Q: What is the target, and where does the binder sit? These are the sequences.

Target, a redoxin domain-containing protein from Haloglomus, possibly just one domain of it: MSHTEDTHELVGEPAPAIAAPNVGAGPDRFDFDALDDETDAVVLVLMRDYYCTKCQAQADRLADRYEAFRERGAEVVAVLPEPTDRARGWADVPYPLLADPEKAFAEGYDQPTKYGALGKLSDFAGRMPEAVVVDITDDPEIAYVHQGDGFGDRPSEAELLEVVDEVAA

Starting design, a 74-residue minibinder: DQAFIDRMRAHLDGILAFIRNAKREIGDINSPEYQMFKDDMRELILEIRLMFEDRGLSTKLVDEHEAAFERIAN

The predicted pose of the binder on its target:
């Protein structure tokens, strides 16, 4: 399946440095430079929208495995392309949850859209999920991209942990 | 439950609006792109139905939207 490959044209490219308000755990503002010295990787999960129940389920599964990510030097960061008032309380997670109403993360990380021009007729139907692992041991660099080709086309938590293990090595 | 129902009604209403617009814009209703789009919208409706069922809520709202979706889409 074309979007389940862990090798992607963005892999090896500089990771866009995008700051955003955080309504989840941690400081009120997210930035790669604000992460502690123990963090070597960031798992960025770009969600579809406020209504996405599969996104909320993924956020919960990542929360269940959060300690495993932290043990490997990875932070988990979820991004919701919604204003702060919608993002606050969207999920109860132990990691950052970013409000990104201008869709800066979607643009910066080339979050996929589906259905071409038809997808632009709605705020929810065209945007697909994406997961990115960013290596921040030096200048931030994209180490992994999974761009979904459907509402449920997402990497498993185990797959993300394997990628993080490779970065931490 | 009422906040959840209101959110899901808005989602279902959005799906109906979307299929109306997509059908108007599509040049060939038999195209693989339109068929894939219909199937994906059916998946969303099914997911919403399962959430209502899991909460023990009446599925009447979902039933009505699903029927409207099928009338519009086909």

A: The binder's first two helices face a site that includes the target's loop residues Arg48 to Cys52, Lys114, Tyr115 and Phe151, and its helical residues Thr53, Arg86, Leu118, Phe124 and Ala125. All structures and outcomes here are computed, not measured. Each step is compared with the template, the best design up to that point.

Q: In what direction, if any, would N21A with D40R move binding? The binder's Asn21, in helix 1, touches target Leu121. Its Asp40, in helix 2, forms a salt bridge with target Lys114, hydrogen-bonds to Tyr115 and packs against Tyr115 and Phe151.

A: Downward, by prediction, so the template stays. The variant has no reliable placement from which to read contacts. Arginine may be repelled by target Lys114, but the substitutions are not separated.

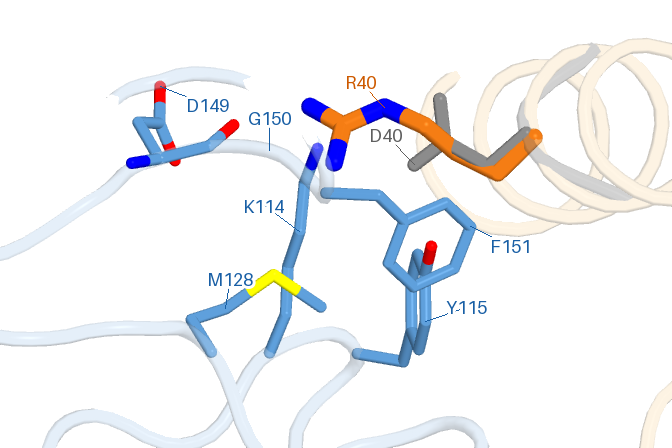
D40R overlaid on the template's pose near target Lys114, Tyr115 and Phe151, with the old side chain gray, the new one orange and target residues blue. Throughout, dashed lines are the polar contacts of just the one model drawn; a bond that most other predictions lack is treated as absent in the text.

Q: Are I15A and N21T likely to make the binder stickier? In helix 1, Ile15 rests on target Phe124 and Asn21 on target Leu121.

A: No, likely less sticky, and neither is kept. The binding pose is uncertain. Alanine could leave target Phe124 poorly covered, though threonine may also contribute.

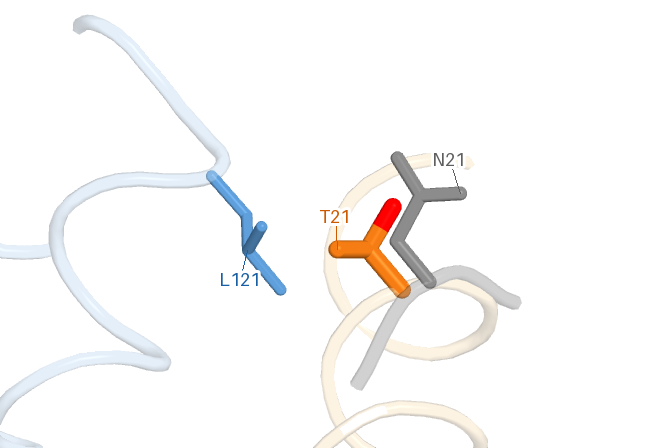
N21T overlaid on the template's pose beside target Leu121.

Q: What happens if we go with A22G and D40R? The binder's Ala22, in helix 1, touches target Leu118, and Asp40 pairs with target Lys114.

A: Predicted binding gets weaker, with no trustworthy pose, and the pair is dropped. Glycine tends to loosen helices and arginine reverses a paired charge, so either could be responsible.

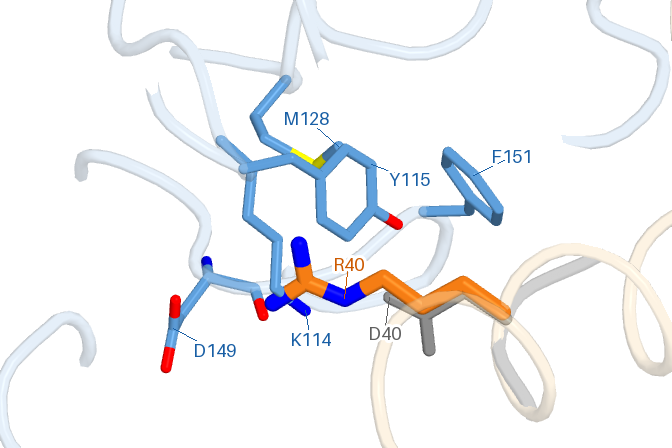
D40R overlaid on the template's pose among target Lys114, Tyr115, Asp149 and Phe151.

Q: Are Q2E and F18Y likely to be harmful? In the binder's helix 1, Gln2 makes no lasting contact, while Phe18 lies against target Leu118, Leu121, Ser122 and Ala125.

A: Yes, likely harmful, so the template stands. No dependable pose emerges. Tyrosine's hydroxyl may be costly to bury in this largely nonpolar patch, although Q2E cannot be cleared.

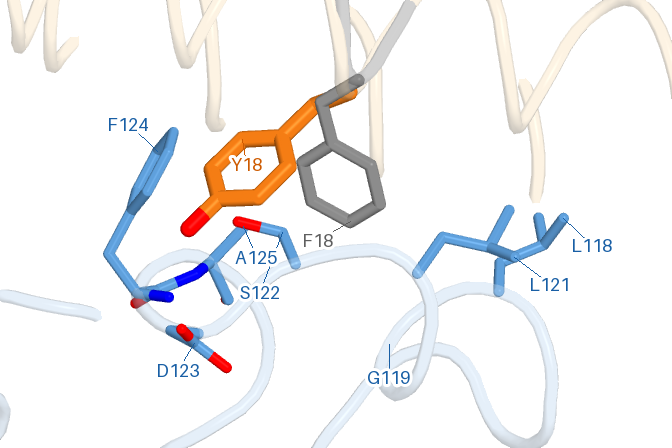
F18Y overlaid on the template's pose near target Leu118, Leu121, Ser122 and Ala125.

Q: Is D40V alone harmful or helpful? It replaces the binder's aspartate beside target Lys114, Tyr115 and Phe151.

A: Harmful, the prediction says, and it is discarded. The pose is again unresolved. Valine can make neither the salt bridge nor the hydrogen bond, which plausibly explains the loss.

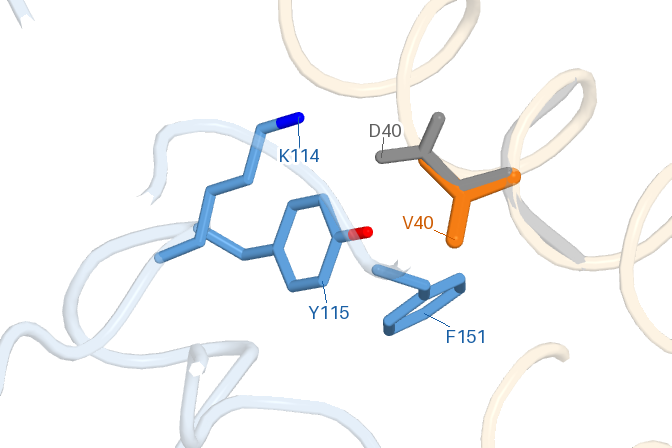
D40V overlaid on the template's pose by target Lys114, Tyr115 and Phe151.

Q: Would D40F hurt how the binder sticks? Besides its polar bonds, Asp40 touches the rings of target Tyr115 and Phe151.

A: Yes, it's predicted to hurt, so aspartate stays. The variant cannot be placed with confidence. Whatever aromatic packing phenylalanine offers seems not to repay the lost polar bonds.

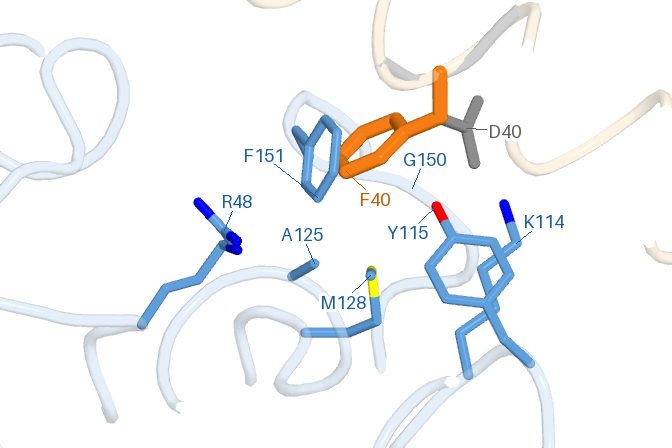
D40F overlaid on the template's pose near target Arg48, Lys114, Tyr115 and Phe151.

Q: Which way, if at all, would N21L with D40Y move binding? These replace the binder residues touching target Leu121 and bridging to target Lys114, respectively.

A: Downward in the prediction, without a credible pose, and both are set aside. Tyrosine can hydrogen-bond, but it is bulky and uncharged, so it may share phenylalanine's problem. Leucine's own effect is unknown.

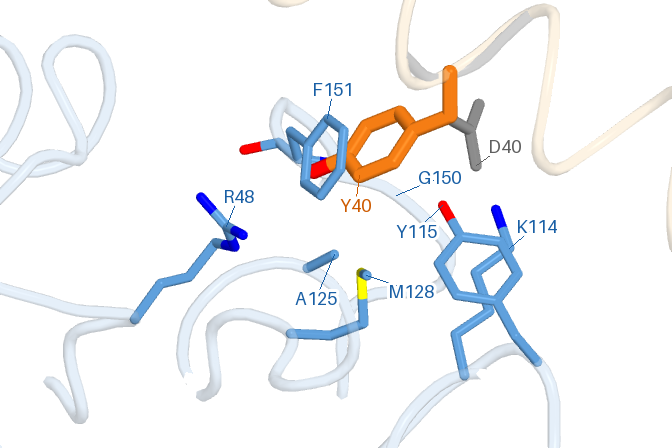
D40Y overlaid on the template's pose near target Arg48, Lys114, Tyr115 and Phe151.

Q: Are I15F and L44N likely to make it stickier? The binder's Ile15 and, from helix 2, Leu44 both meet target Phe124, and Leu44 also reaches Phe151.

A: No, likely less sticky, leaving the template unchanged. The new contacts are uncertain. Polar asparagine may suit those rings poorly, or the larger phenylalanine may crowd the interface.

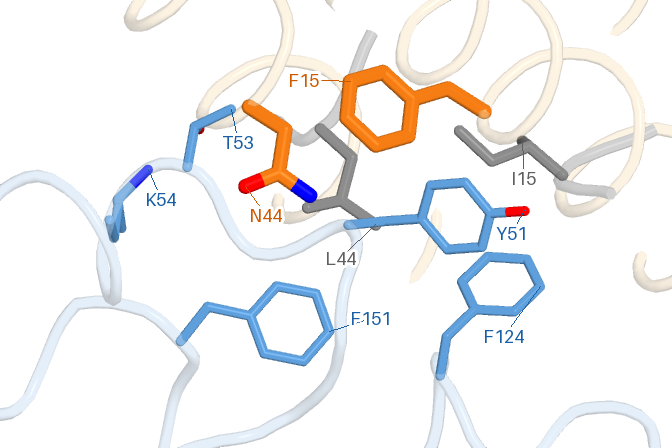
L44N and I15F, with target Tyr51, Phe124 and Phe151 among the residues drawn.

Q: What happens with F37V? The binder's Phe37, in helix 2, packs against target Tyr115.

A: Predicted binding improves, and this becomes the template. Val37 still touches target Tyr115, and the binder's Phe18 and Met36 now reach it too. The smaller side chain probably lets that ring settle among several partners.

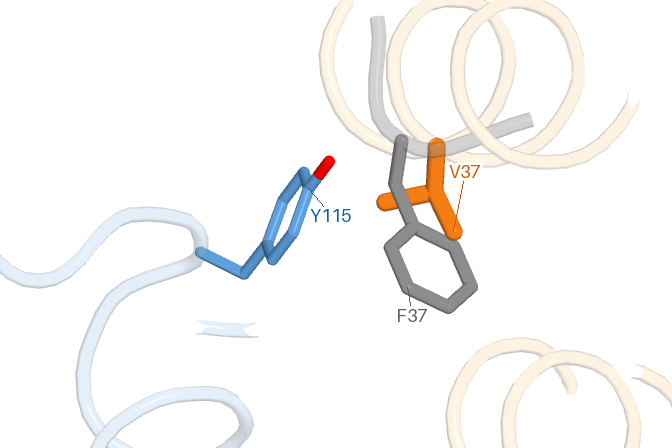
F37V beside target Tyr115.

Q: Is A10M likely to be harmful? In this template, Ala10 of helix 1 touches target Tyr51.

A: Yes, likely very harmful, so alanine remains. Met10 has no consistent contact with the target. The binder's Met41 and Leu44 gain contact with target Ala125, but its Arg7 comes near the like-charged target Arg86. The longer side chain may shift how the binder sits.

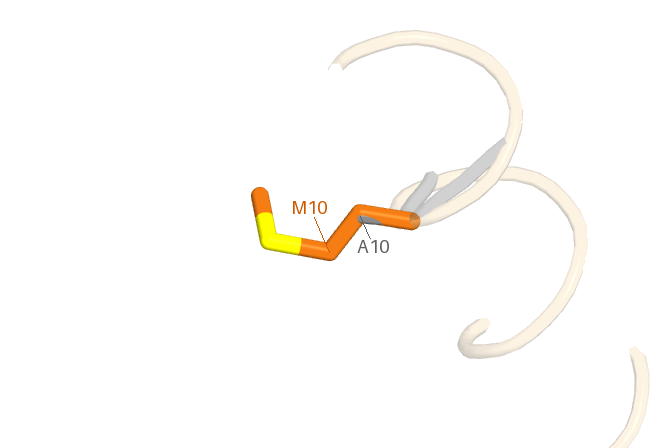
A10M with the old binder overlaid on the new pose and no target residue near enough to draw.

Q: Is D40I harmful or helpful? Asp40 still bonds to target Lys114 and Tyr115 and touches Phe151.

A: Very harmful, according to the prediction, and it is not kept. No convincing pose is found. Like every other replacement here, isoleucine lacks the negative charge that seems to anchor this part of the interface.

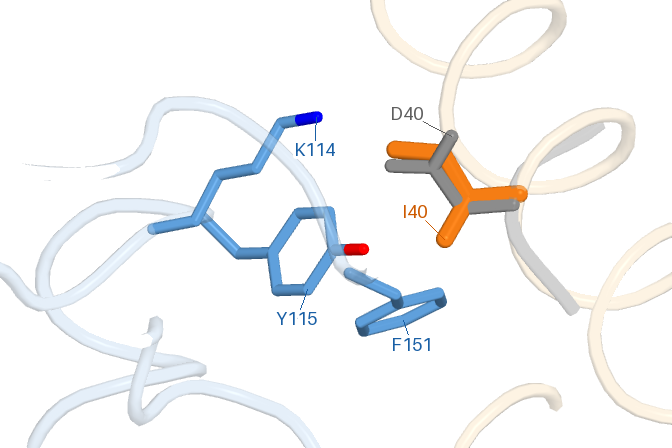
D40I overlaid on the template's pose by target Lys114, Tyr115 and Phe151.

Q: Would H11R with M51N hurt binding? The binder's His11, in helix 1, lies against target Tyr51 and Phe124, and its Met51, in helix 2, against target Thr53.

A: No, they should help a great deal, and both enter the template. Arg11 keeps the contacts with those rings and adds a salt bridge to target Asp49. The binder's Asn51 packs against target Tyr51 and hydrogen-bonds to its backbone, and the binder's Phe4 now touches that tyrosine too. Arginine's long stem suits aromatic neighbors while its tip reaches the acid, and asparagine's amide suits exposed backbone. Either or both could account for the gain.

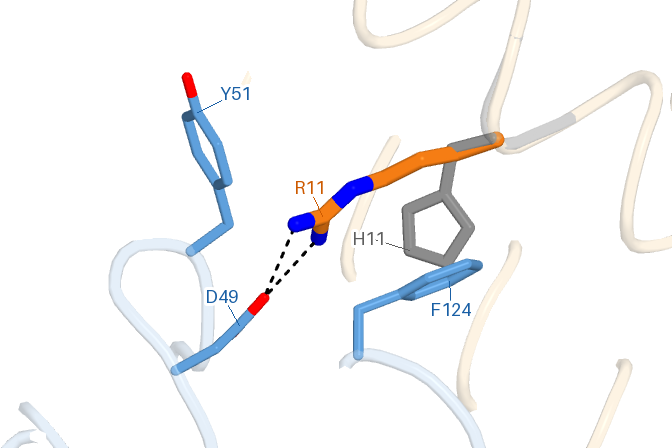
H11R near target Asp49, Tyr51 and Phe124, with the old binder overlaid on the new pose.

Q: In what direction, if any, would R7L move binding? Arg7, in helix 1, packs against and hydrogen-bonds to target Tyr51, and sits near the positive target Arg86.

A: Downward, as modelled, so the template holds. Leu7 keeps the packing and removes the repulsion, but gives up the hydrogen bond. The binder's Asn21 also loses its hydrogen bond to the backbone of target Leu118. Those losses may outweigh the relief.

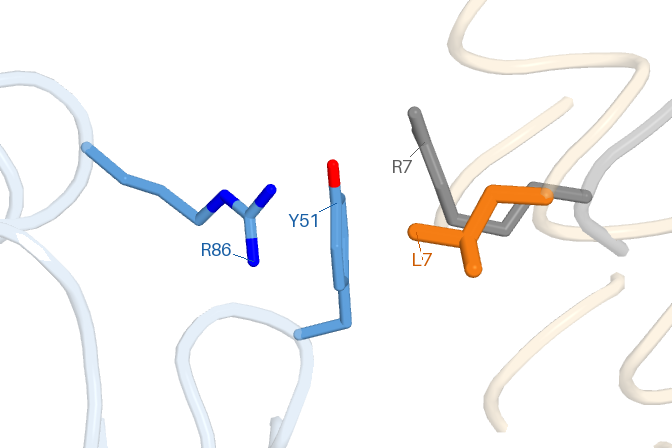
R7L beside target Tyr51 and Arg86.

Q: Are F4I and V37P likely to make the binder stickier? Phe4, in helix 1, touches target Tyr51, and Val37 touches target Tyr115.

A: No, likely much less sticky, and neither carries forward. Ile4 no longer reliably reaches the target. Pro37 still meets target Tyr115, but the binder's Leu44 loses target Ala125. Proline may distort helix 2, though the lost ring at position 4 could matter too.

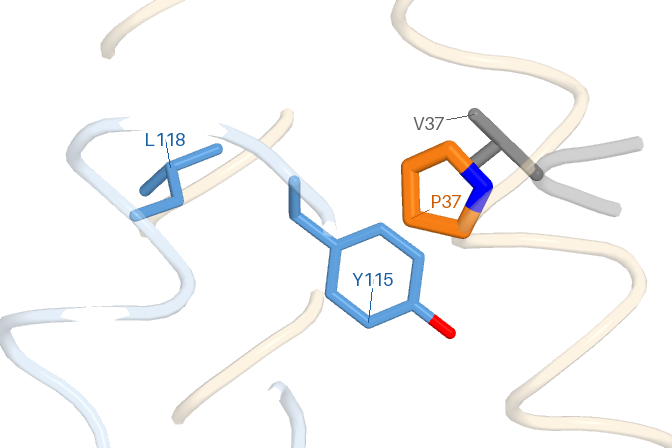
V37P near target Tyr115 and Leu118.

Q: What happens if we go with R7E and G14A? Arg7 bonds to target Tyr51 near target Arg86, while Gly14, also in helix 1, has no regular contact.

A: Binding is predicted to improve, and both are kept. Glu7 retains the packing and hydrogen bond with target Tyr51 and forms a salt bridge with Arg86. Ala14 adds contact with target Phe124. Turning repulsion into attraction is a plausible cause, but so is alanine's extra packing and helix preference.

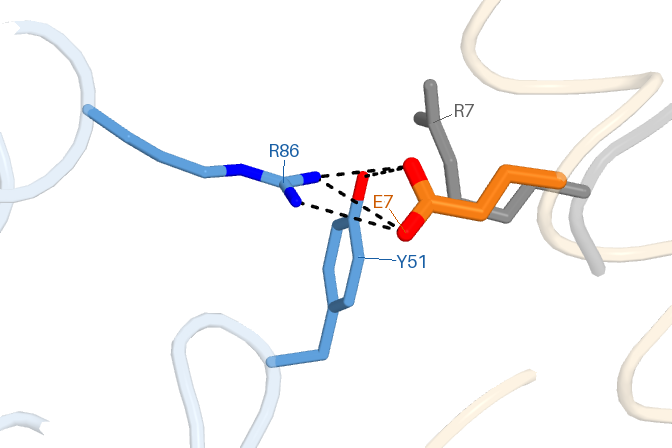
R7E beside target Tyr51 and Arg86.

Q: Which design is best overall?

A: The one carrying R7E, H11R, G14A, F37V and M51N. It has a confidently modelled interface and is predicted to bind far better than the start.

Its sequence: DQAFIDEMRARLDAILAFIRNAKREIGDINSPEYQMVKDDMRELILEIRLNFEDRGLSTKLVDEHEAAFERIAN

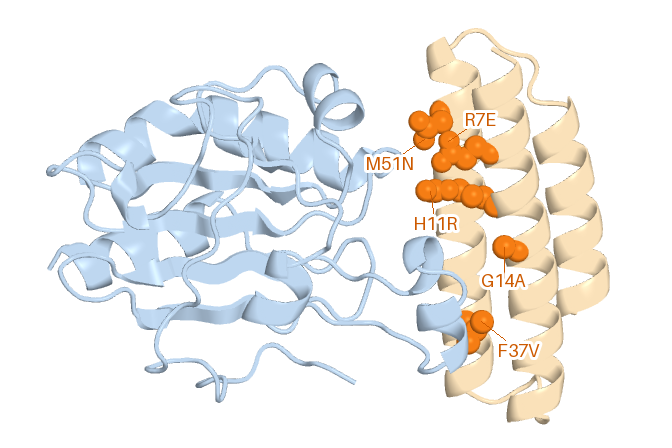
The final complex, with the target pale blue, the binder pale orange and the side chains changed from the start as orange spheres.

Q: What does this target want from a binder?

A: The predictions favor nonpolar packing bordered by matched polar groups. The clearest case is binder Asp40, bonded to target Lys114 and Tyr115. The best design also sets binder Arg11 against target Asp49, Glu7 against Arg86 and Asn51 against the Tyr51 backbone, though each arrived with another substitution.

For packing, they favor a compact valine at binder position 37 beside target Tyr115, and a small alanine at position 10. The favored design covers target Phe124 with binder Ala14, Ile15 and Leu44, Leu118 with Phe18, and Tyr51 with Phe4.

They argue against nonpolar replacements for binder Asp40, methionine at position 10 and leucine at position 7. On evidence from paired substitutions only, they also discourage arginine or tyrosine at position 40, proline or glycine introduced into the helices, and added polar groups at positions 18 and 44.